# Single and paired mutations in a minibinder against an anti-sigma factor antagonist

The starting design was a helical minibinder of 93 residues, modelled against an anti-sigma factor antagonist from Lachnospiraceae. All structures and binding outcomes described here came from computational prediction, not from measurement.

Target sequence: MDACYKIVRKNLILSIGPELDHHEANKLRQISDEQLRRSRARNIILDFSVTDFMDSAGVGMIIGRYKEANLRGGRVCVVNAGRPIRKLMEISGLYKLVYEYDSLDEALDNL

Starting binder: SVERDISLIKAIIAAIVYESDPETREEKLEEAAEVLAENVSRESVEEFIEMDEDEVDEMVEELAEEVDGLDPDDAREAVKELQKEFREVLRRR

Co-folded model of the target and the binder:
Amino acid sequence: MDACYKIVRKNLILSIGPELDHHEANKLRQISDEQLRRSRARNIILDFSVTDFMDSAGVGMIIGRYKEANLRGGRVCVVNAGRPIRKLMEISGLYKLVYEYDSLDEALDNL
Amino acid sequence: SVERDISLIKAIIAAIVYESDPETREEKLEEAAEVLAENVSRESVEEFIEMDEDEVDEMVEELAEEVDGLDPDDAREAVKELQKEFREVLRRR
Repeated sequence: MDACYKIVRKNLILSIGPELDHHEANKLRQISDEQLRRSRARNIILDFSVTDFMDSAGVGMIIGRYKEANLRGGRVCVVNAGRPIRKLMEISGLYKLVYEYDSLDEALDNL
Repeated sequence: SVERDISLIKAIIAAIVYESDPETREEKLEEAAEVLAENVSRESVEEFIEMDEDEVDEMVEELAEEVDGLDPDDAREAVKELQKEFREVLRRR
């Protein structure tokens, strides 16, 4: 059974599905709220390796995680983003709020 | 699809409104219109342009619900500005 999250040191890693829509955003928000409360994680890593689409609910989730991580002194990172997601992040300016790494390993090395 | 294209346009509006200062928002929306016109169908752009006041109101309500802290008046202005910018893009093409 694949879990959609894991914790590595201070990092809560969220594995995002093929589409970051209202349902996926709500699920991931709920999971991250619980896991941040139960652990010492401060950073949130959003793994977009299989994601090729997101809508405004997804944007809302990213912004919400940015606010939550900042309250804890951490940051939000995006990893493994394919071309559609990277283009959205660039056009929208969301990279001003969150960090980007090409891979999960790179993010873990720098956090 | 047109539905998926509109969802992408909504996502871009939400992020720009949340992230940008009012002074720079218009320029960012102009730039976004250029890029979006190359990444969504002309039919989707035309459908977005032709939204009436009730449709704009509904979109703004959805955005404000989905993005905590998003100012609905700013979102409304951004939707209308993007409609204007898309009209300019289509006129040039």

The binder's first helix supplied most of the interface. Near its start, R4 formed a salt bridge with target E19 and lay against target F53. Binder L8, I12, A15 and I16 lined a largely nonpolar patch made of target L88, I91, S92 and L94. Further along, Y18 rested on target I63, K67 and L97, while the binder's own E19 paired with target K96.

From the second helix, V35 reached target I91. On the fourth helix, E66 hydrogen-bonded to target S56, and D68 in the following loop held target K67 by a salt bridge and a backbone hydrogen bond.

Each step mutated the parent, meaning the best design so far, and was compared with it.

## Step 1: Y18→Q

Predicted affinity for Y18→Q was compromised. The tyrosine on helix 1 had spanned target I63, K67 and L97, whereas glutamine reached only I63. Binder E19 also lost its packing against target K96, and binder D68 its salt bridge to K67. A narrow amide probably could not cover the same surface as the ring.

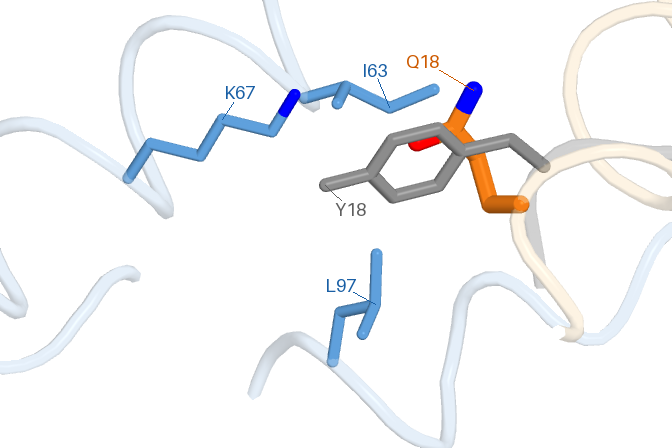
Y18→Q beside target I63, K67 and L97, with the old side chain in gray, the new one in orange and target residues in blue. Each close-up shows one of several predicted models, with close polar atoms joined by dashes; some don't hold up in repeat predictions, and the text doesn't count them.

## Step 2: R4→D

The binder bearing R4→D fell far short of the parent in predicted binding. Arginine had paired with target E19 and leaned on F53, but with aspartate the complex could not be modelled reliably. Reversing the charge near a target glutamate plausibly turned attraction into repulsion.

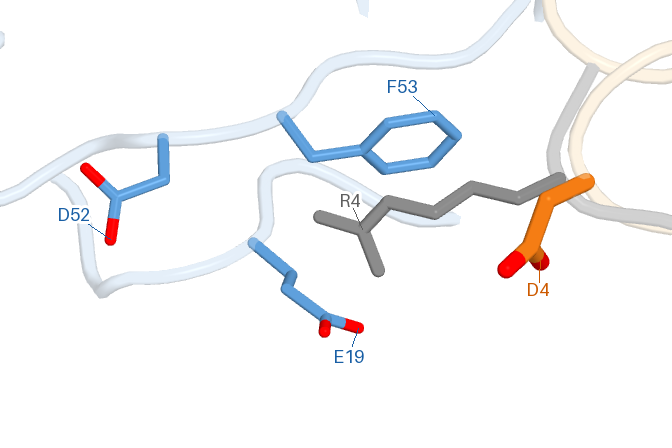
R4→D with target E19, D52 and F53.

## Step 3: I16→L

Following I16→L, the binder was predicted to bind much more weakly. Isoleucine on helix 1 had sat against target S92, and the leucine variant found no dependable placement. Both residues are nonpolar and equal in size, so the position of the branch may have mattered.

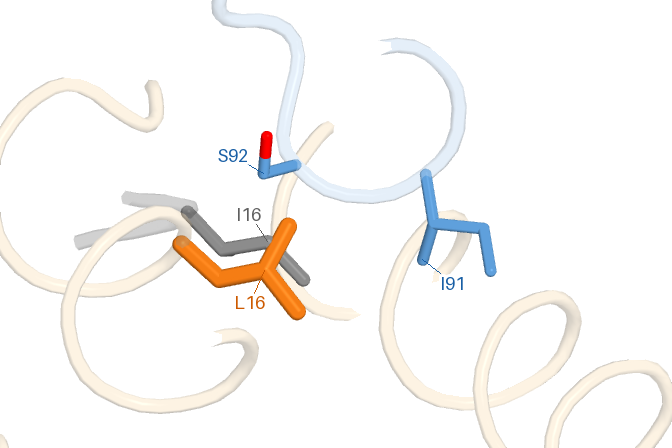
I16→L near target I91 and S92.

## Step 4: A14→V

Under A14→V, the modelled interaction was strongly disfavoured. Alanine on helix 1 had only grazed target S56 and V59, and with valine no convincing complex emerged. The light contact may have marked a tight gap with no room for two more methyl groups.

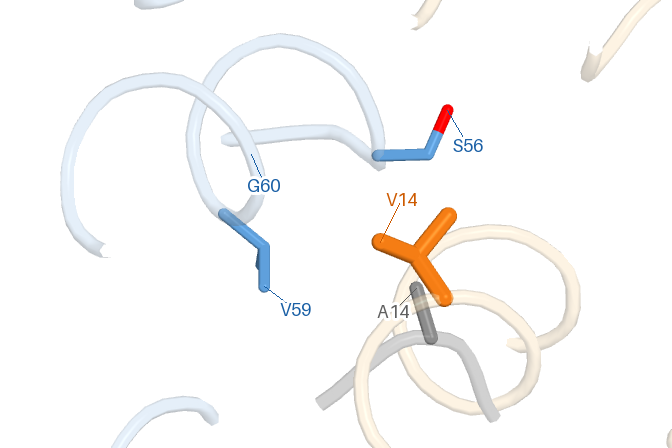
A14→V facing target S56, V59 and G60.

## Step 5: I16→N

The I16→N change decreased predicted affinity. Where isoleucine had fitted against target S92, asparagine merely brushed I91 and S92, and binder D68 lost its salt bridge to target K67. Polar asparagine did less harm than leucine had, which suggested that this site depended on shape more than on hydrophobicity alone.

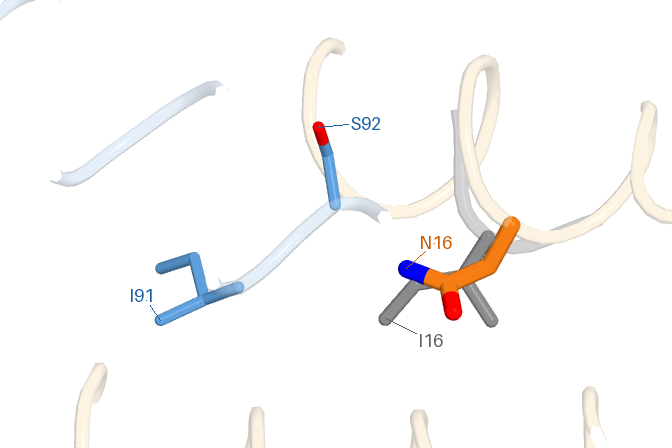
I16→N next to target I91 and S92.

## Step 6: R4→N

The R4→N variant's computed affinity sank below the parent's. Asparagine kept the contact with target F53 but not the salt bridge to target E19. Elsewhere, binder N39 met target K87 and the D68 salt bridge disappeared. With a neutral residue costing less than an acidic one, position 4 appeared to prefer positive charge.

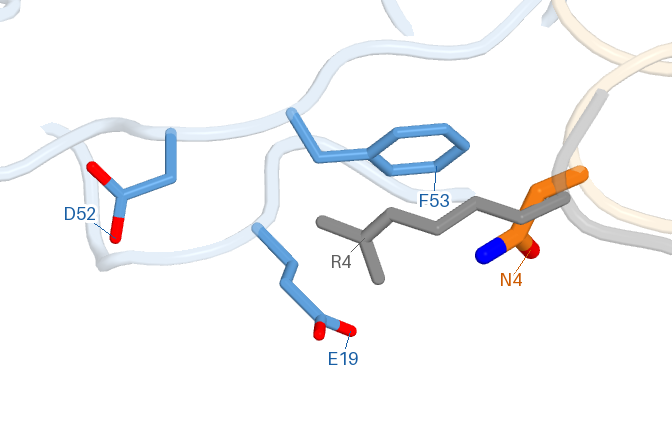
R4→N beside target E19, D52 and F53.

## Step 7: Y18→K

Predicted affinity for Y18→K was severely compromised. The tyrosine's contacts with target I63, K67 and L97 gave way to a complex too uncertain to interpret. Lysine lacks a flat ring and would bring positive charge close to target K67, either of which could have contributed.

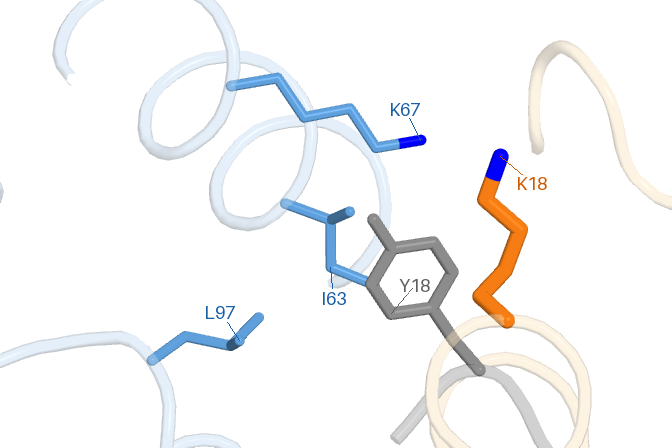
Y18→K with target I63, K67 and L97.

## Step 8: A32→Q

The binder bearing A32→Q underperformed the parent by a wide margin in the prediction. Alanine on helix 2 had made only glancing contact with target I91, and the glutamine variant could not be docked with confidence. The longer side chain may have crowded the interface or the binder's own helices.

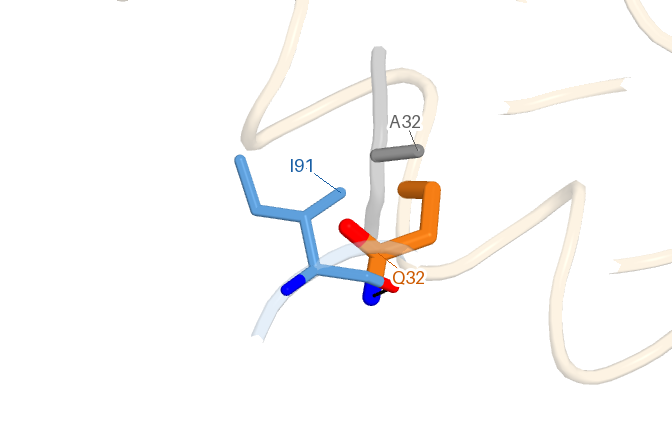
A32→Q near target I91.

## Step 9: E19→H

Following E19→H, the binder was predicted to bind more strongly. Its glutamate on helix 1 had lain against target K96 in a salt bridge. Histidine instead hydrogen-bonded to the backbone of target S92 and settled against G93. A compact ring anchored to the main chain was probably worth more than a charge pair with a flexible lysine. This variant became the parent.

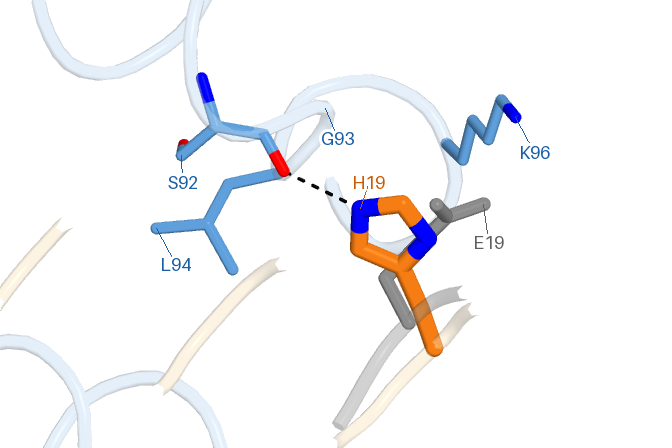
Binder E19→H among target S92, G93, L94 and K96.

## Step 10: V35→Q

Under V35→Q, the modelled interaction was favoured. Glutamine on helix 2 rested against target I91 just as valine had, and binder V67 gained a contact with target I63. The local contacts did not explain the gain, although glutamine generally suits a helix better than valine does. The mutation was carried forward alongside H19.

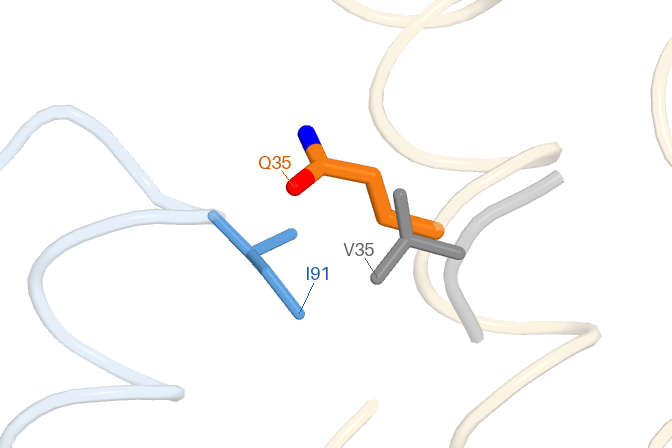
V35→Q against target I91.

## Step 11: G69→D

The G69→D change left predicted affinity about the same. Glycine in the binder's loop had scarcely reached target K67. Aspartate formed a salt bridge with it, but neighbouring D68 lost its own, so the lysine seemed simply to have swapped partners. The parent was retained.

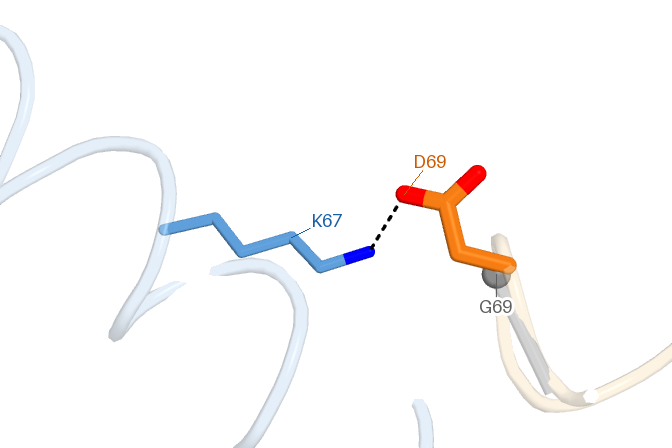
G69→D beside target K67.

## Step 12: E50→A

The E50→A variant's computed affinity stayed roughly level with the parent's. This position on helix 3 had no persistent contact with the target as either glutamate or alanine, which probably explained the indifference. The mutation was not kept.

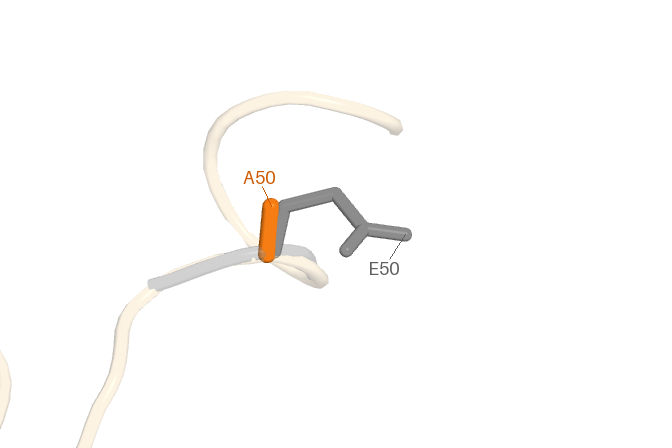
E50→A, with no target residue close enough to be drawn.

## Step 13: Q35→N and L36→Y

Predicted affinity for Q35→N with L36→Y was greatly compromised. On helix 2, asparagine kept the contact with target I91, and tyrosine pressed against I91 where leucine had only skimmed it.

Contacts along helix 1 shifted as well. Binder L8 moved from target L88 to F53, A11 picked up L88, S7 lost F53, and I12 lost I91. The bulky ring may have displaced that helix, but the two mutations were not tested separately.

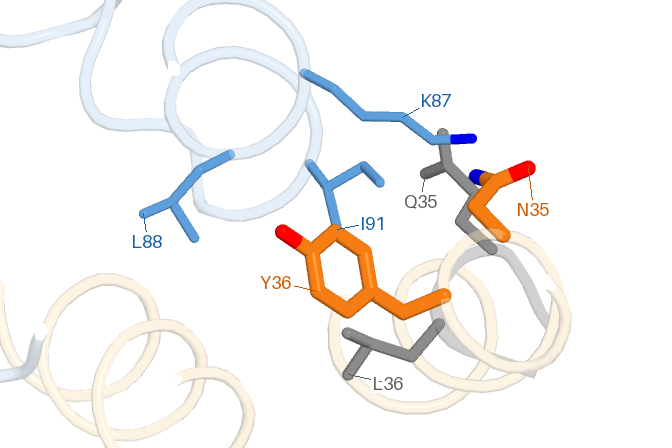
Q35→N and L36→Y near target K87, L88 and I91.

## Step 14: Y18→H and H19→A

The binder bearing Y18→H and H19→A was predicted to perform far worse than the parent. Histidine at 18 kept target I63 but lost K67 and L97. Alanine at 19 gave up the hydrogen bond to the target S92 backbone and the contact with L97, and only brushed G93 and K96.

Binder V67 also left target I63, and the D68 salt bridge broke. Both shortened side chains probably contributed, in unknown shares.

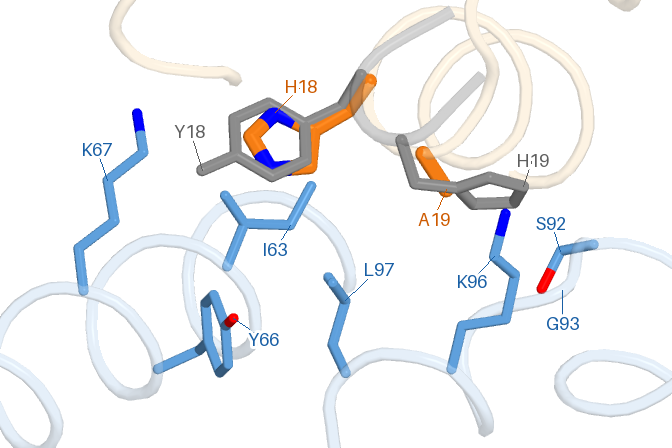
Y18→H and H19→A with target I63, Y66, K67, S92, G93, K96 and L97.

## Step 15: L63→V and E66→D

Following L63→V and E66→D on helix 4, the binder was expected to bind more strongly. Valine withdrew from the faint contact that leucine had made with target S56. Aspartate preserved glutamate's hydrogen bond to S56 and its packing with S56 and A57, and added a hydrogen bond to the A57 backbone.

That bond offered a plausible explanation, though neither mutation was isolated. Binder D68 lost its salt bridge to target K67 here too, so that pairing appeared dispensable. Both mutations entered the parent.

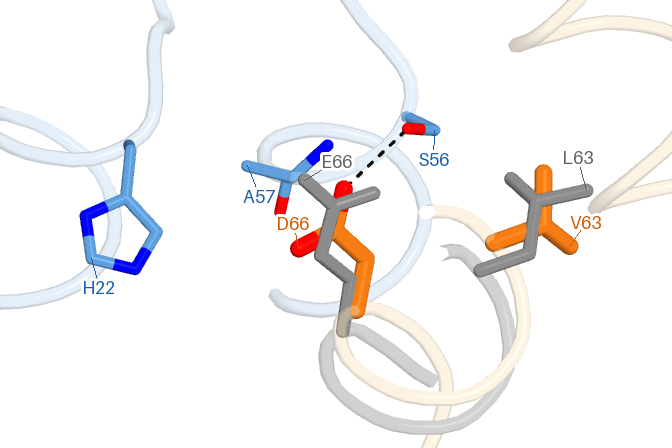
L63→V and E66→D near target H22, S56 and A57.

## Step 16: Y18→L

Under Y18→L, the modelled interaction was heavily disfavoured. Leucine retained only target I63 of the tyrosine's three partners. Binder K10, I16 and H19 lost contacts with target S56, S92 and K96, respectively. New contacts from binder L36 to target I91, and from V67 to S56 and G60, did not compensate. Nonpolar character apparently could not replace the tyrosine's reach.

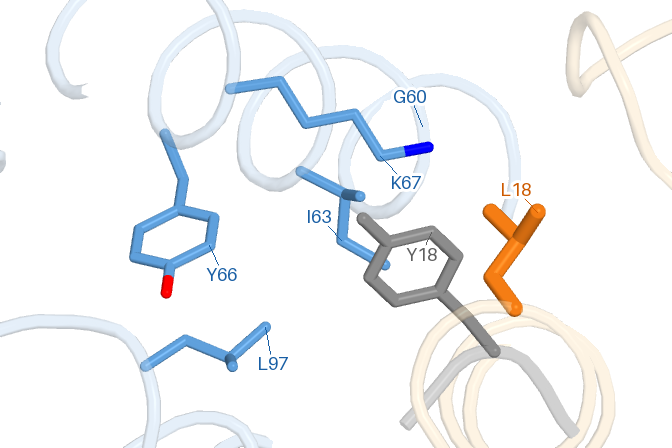
Y18→L among target G60, I63, Y66, K67 and L97.

## Step 17: S7→A

The S7→A change did not appreciably alter predicted affinity. Serine and alanine on helix 1 both lay against target F53, suggesting that the hydroxyl added little. The parent was left as it was.

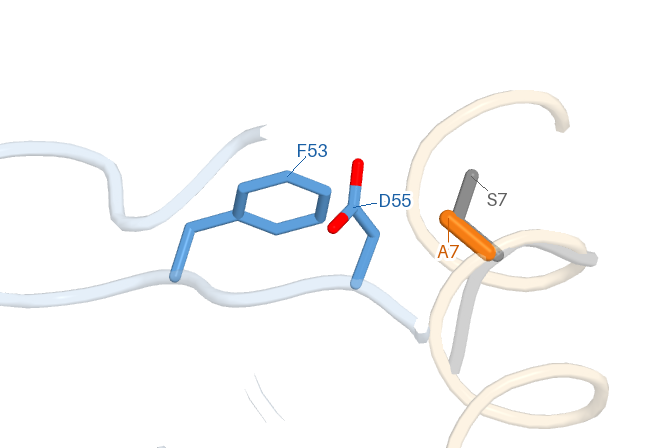
S7→A beside target F53 and D55.

## The final design

The best design was the one from step 15, carrying E19→H, V35→Q, L63→V and E66→D. Its predicted binding was far better than the starting design's, and its interface was modelled with confidence.

Final binder: SVERDISLIKAIIAAIVYHSDPETREEKLEEAAEQLAENVSRESVEEFIEMDEDEVDEMVEEVAEDVDGLDPDDAREAVKELQKEFREVLRRR

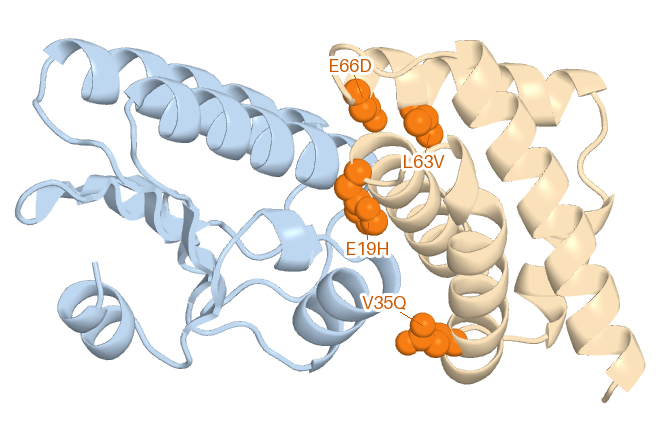
The final complex, with the target in pale blue, the binder in pale orange and side chains that differ from the start as orange spheres.

## What this target wants from a binder

The predictions favoured a closely fitted first helix, with binder L8, I12, A15 and I16 against target L88, I91, S92 and L94. They preferred arginine at binder position 4 opposite target E19, isoleucine at 16, and tyrosine at 18 across target I63, K67 and L97.

They also favoured polar side chains that could reach the target's backbone: histidine at 19 for S92 and, in combination with valine at 63, aspartate at 66 for A57. Glutamine was preferred to valine at 35, beside target I91.

The predictions weighed against removing the positive charge at 4, any tested replacement at 16 or 18, enlarging the alanines at 14 and 32, and combining asparagine at 35 with tyrosine at 36. A second acid near target K67 brought no clear benefit, and neither did alanine at binder position 7 or 50.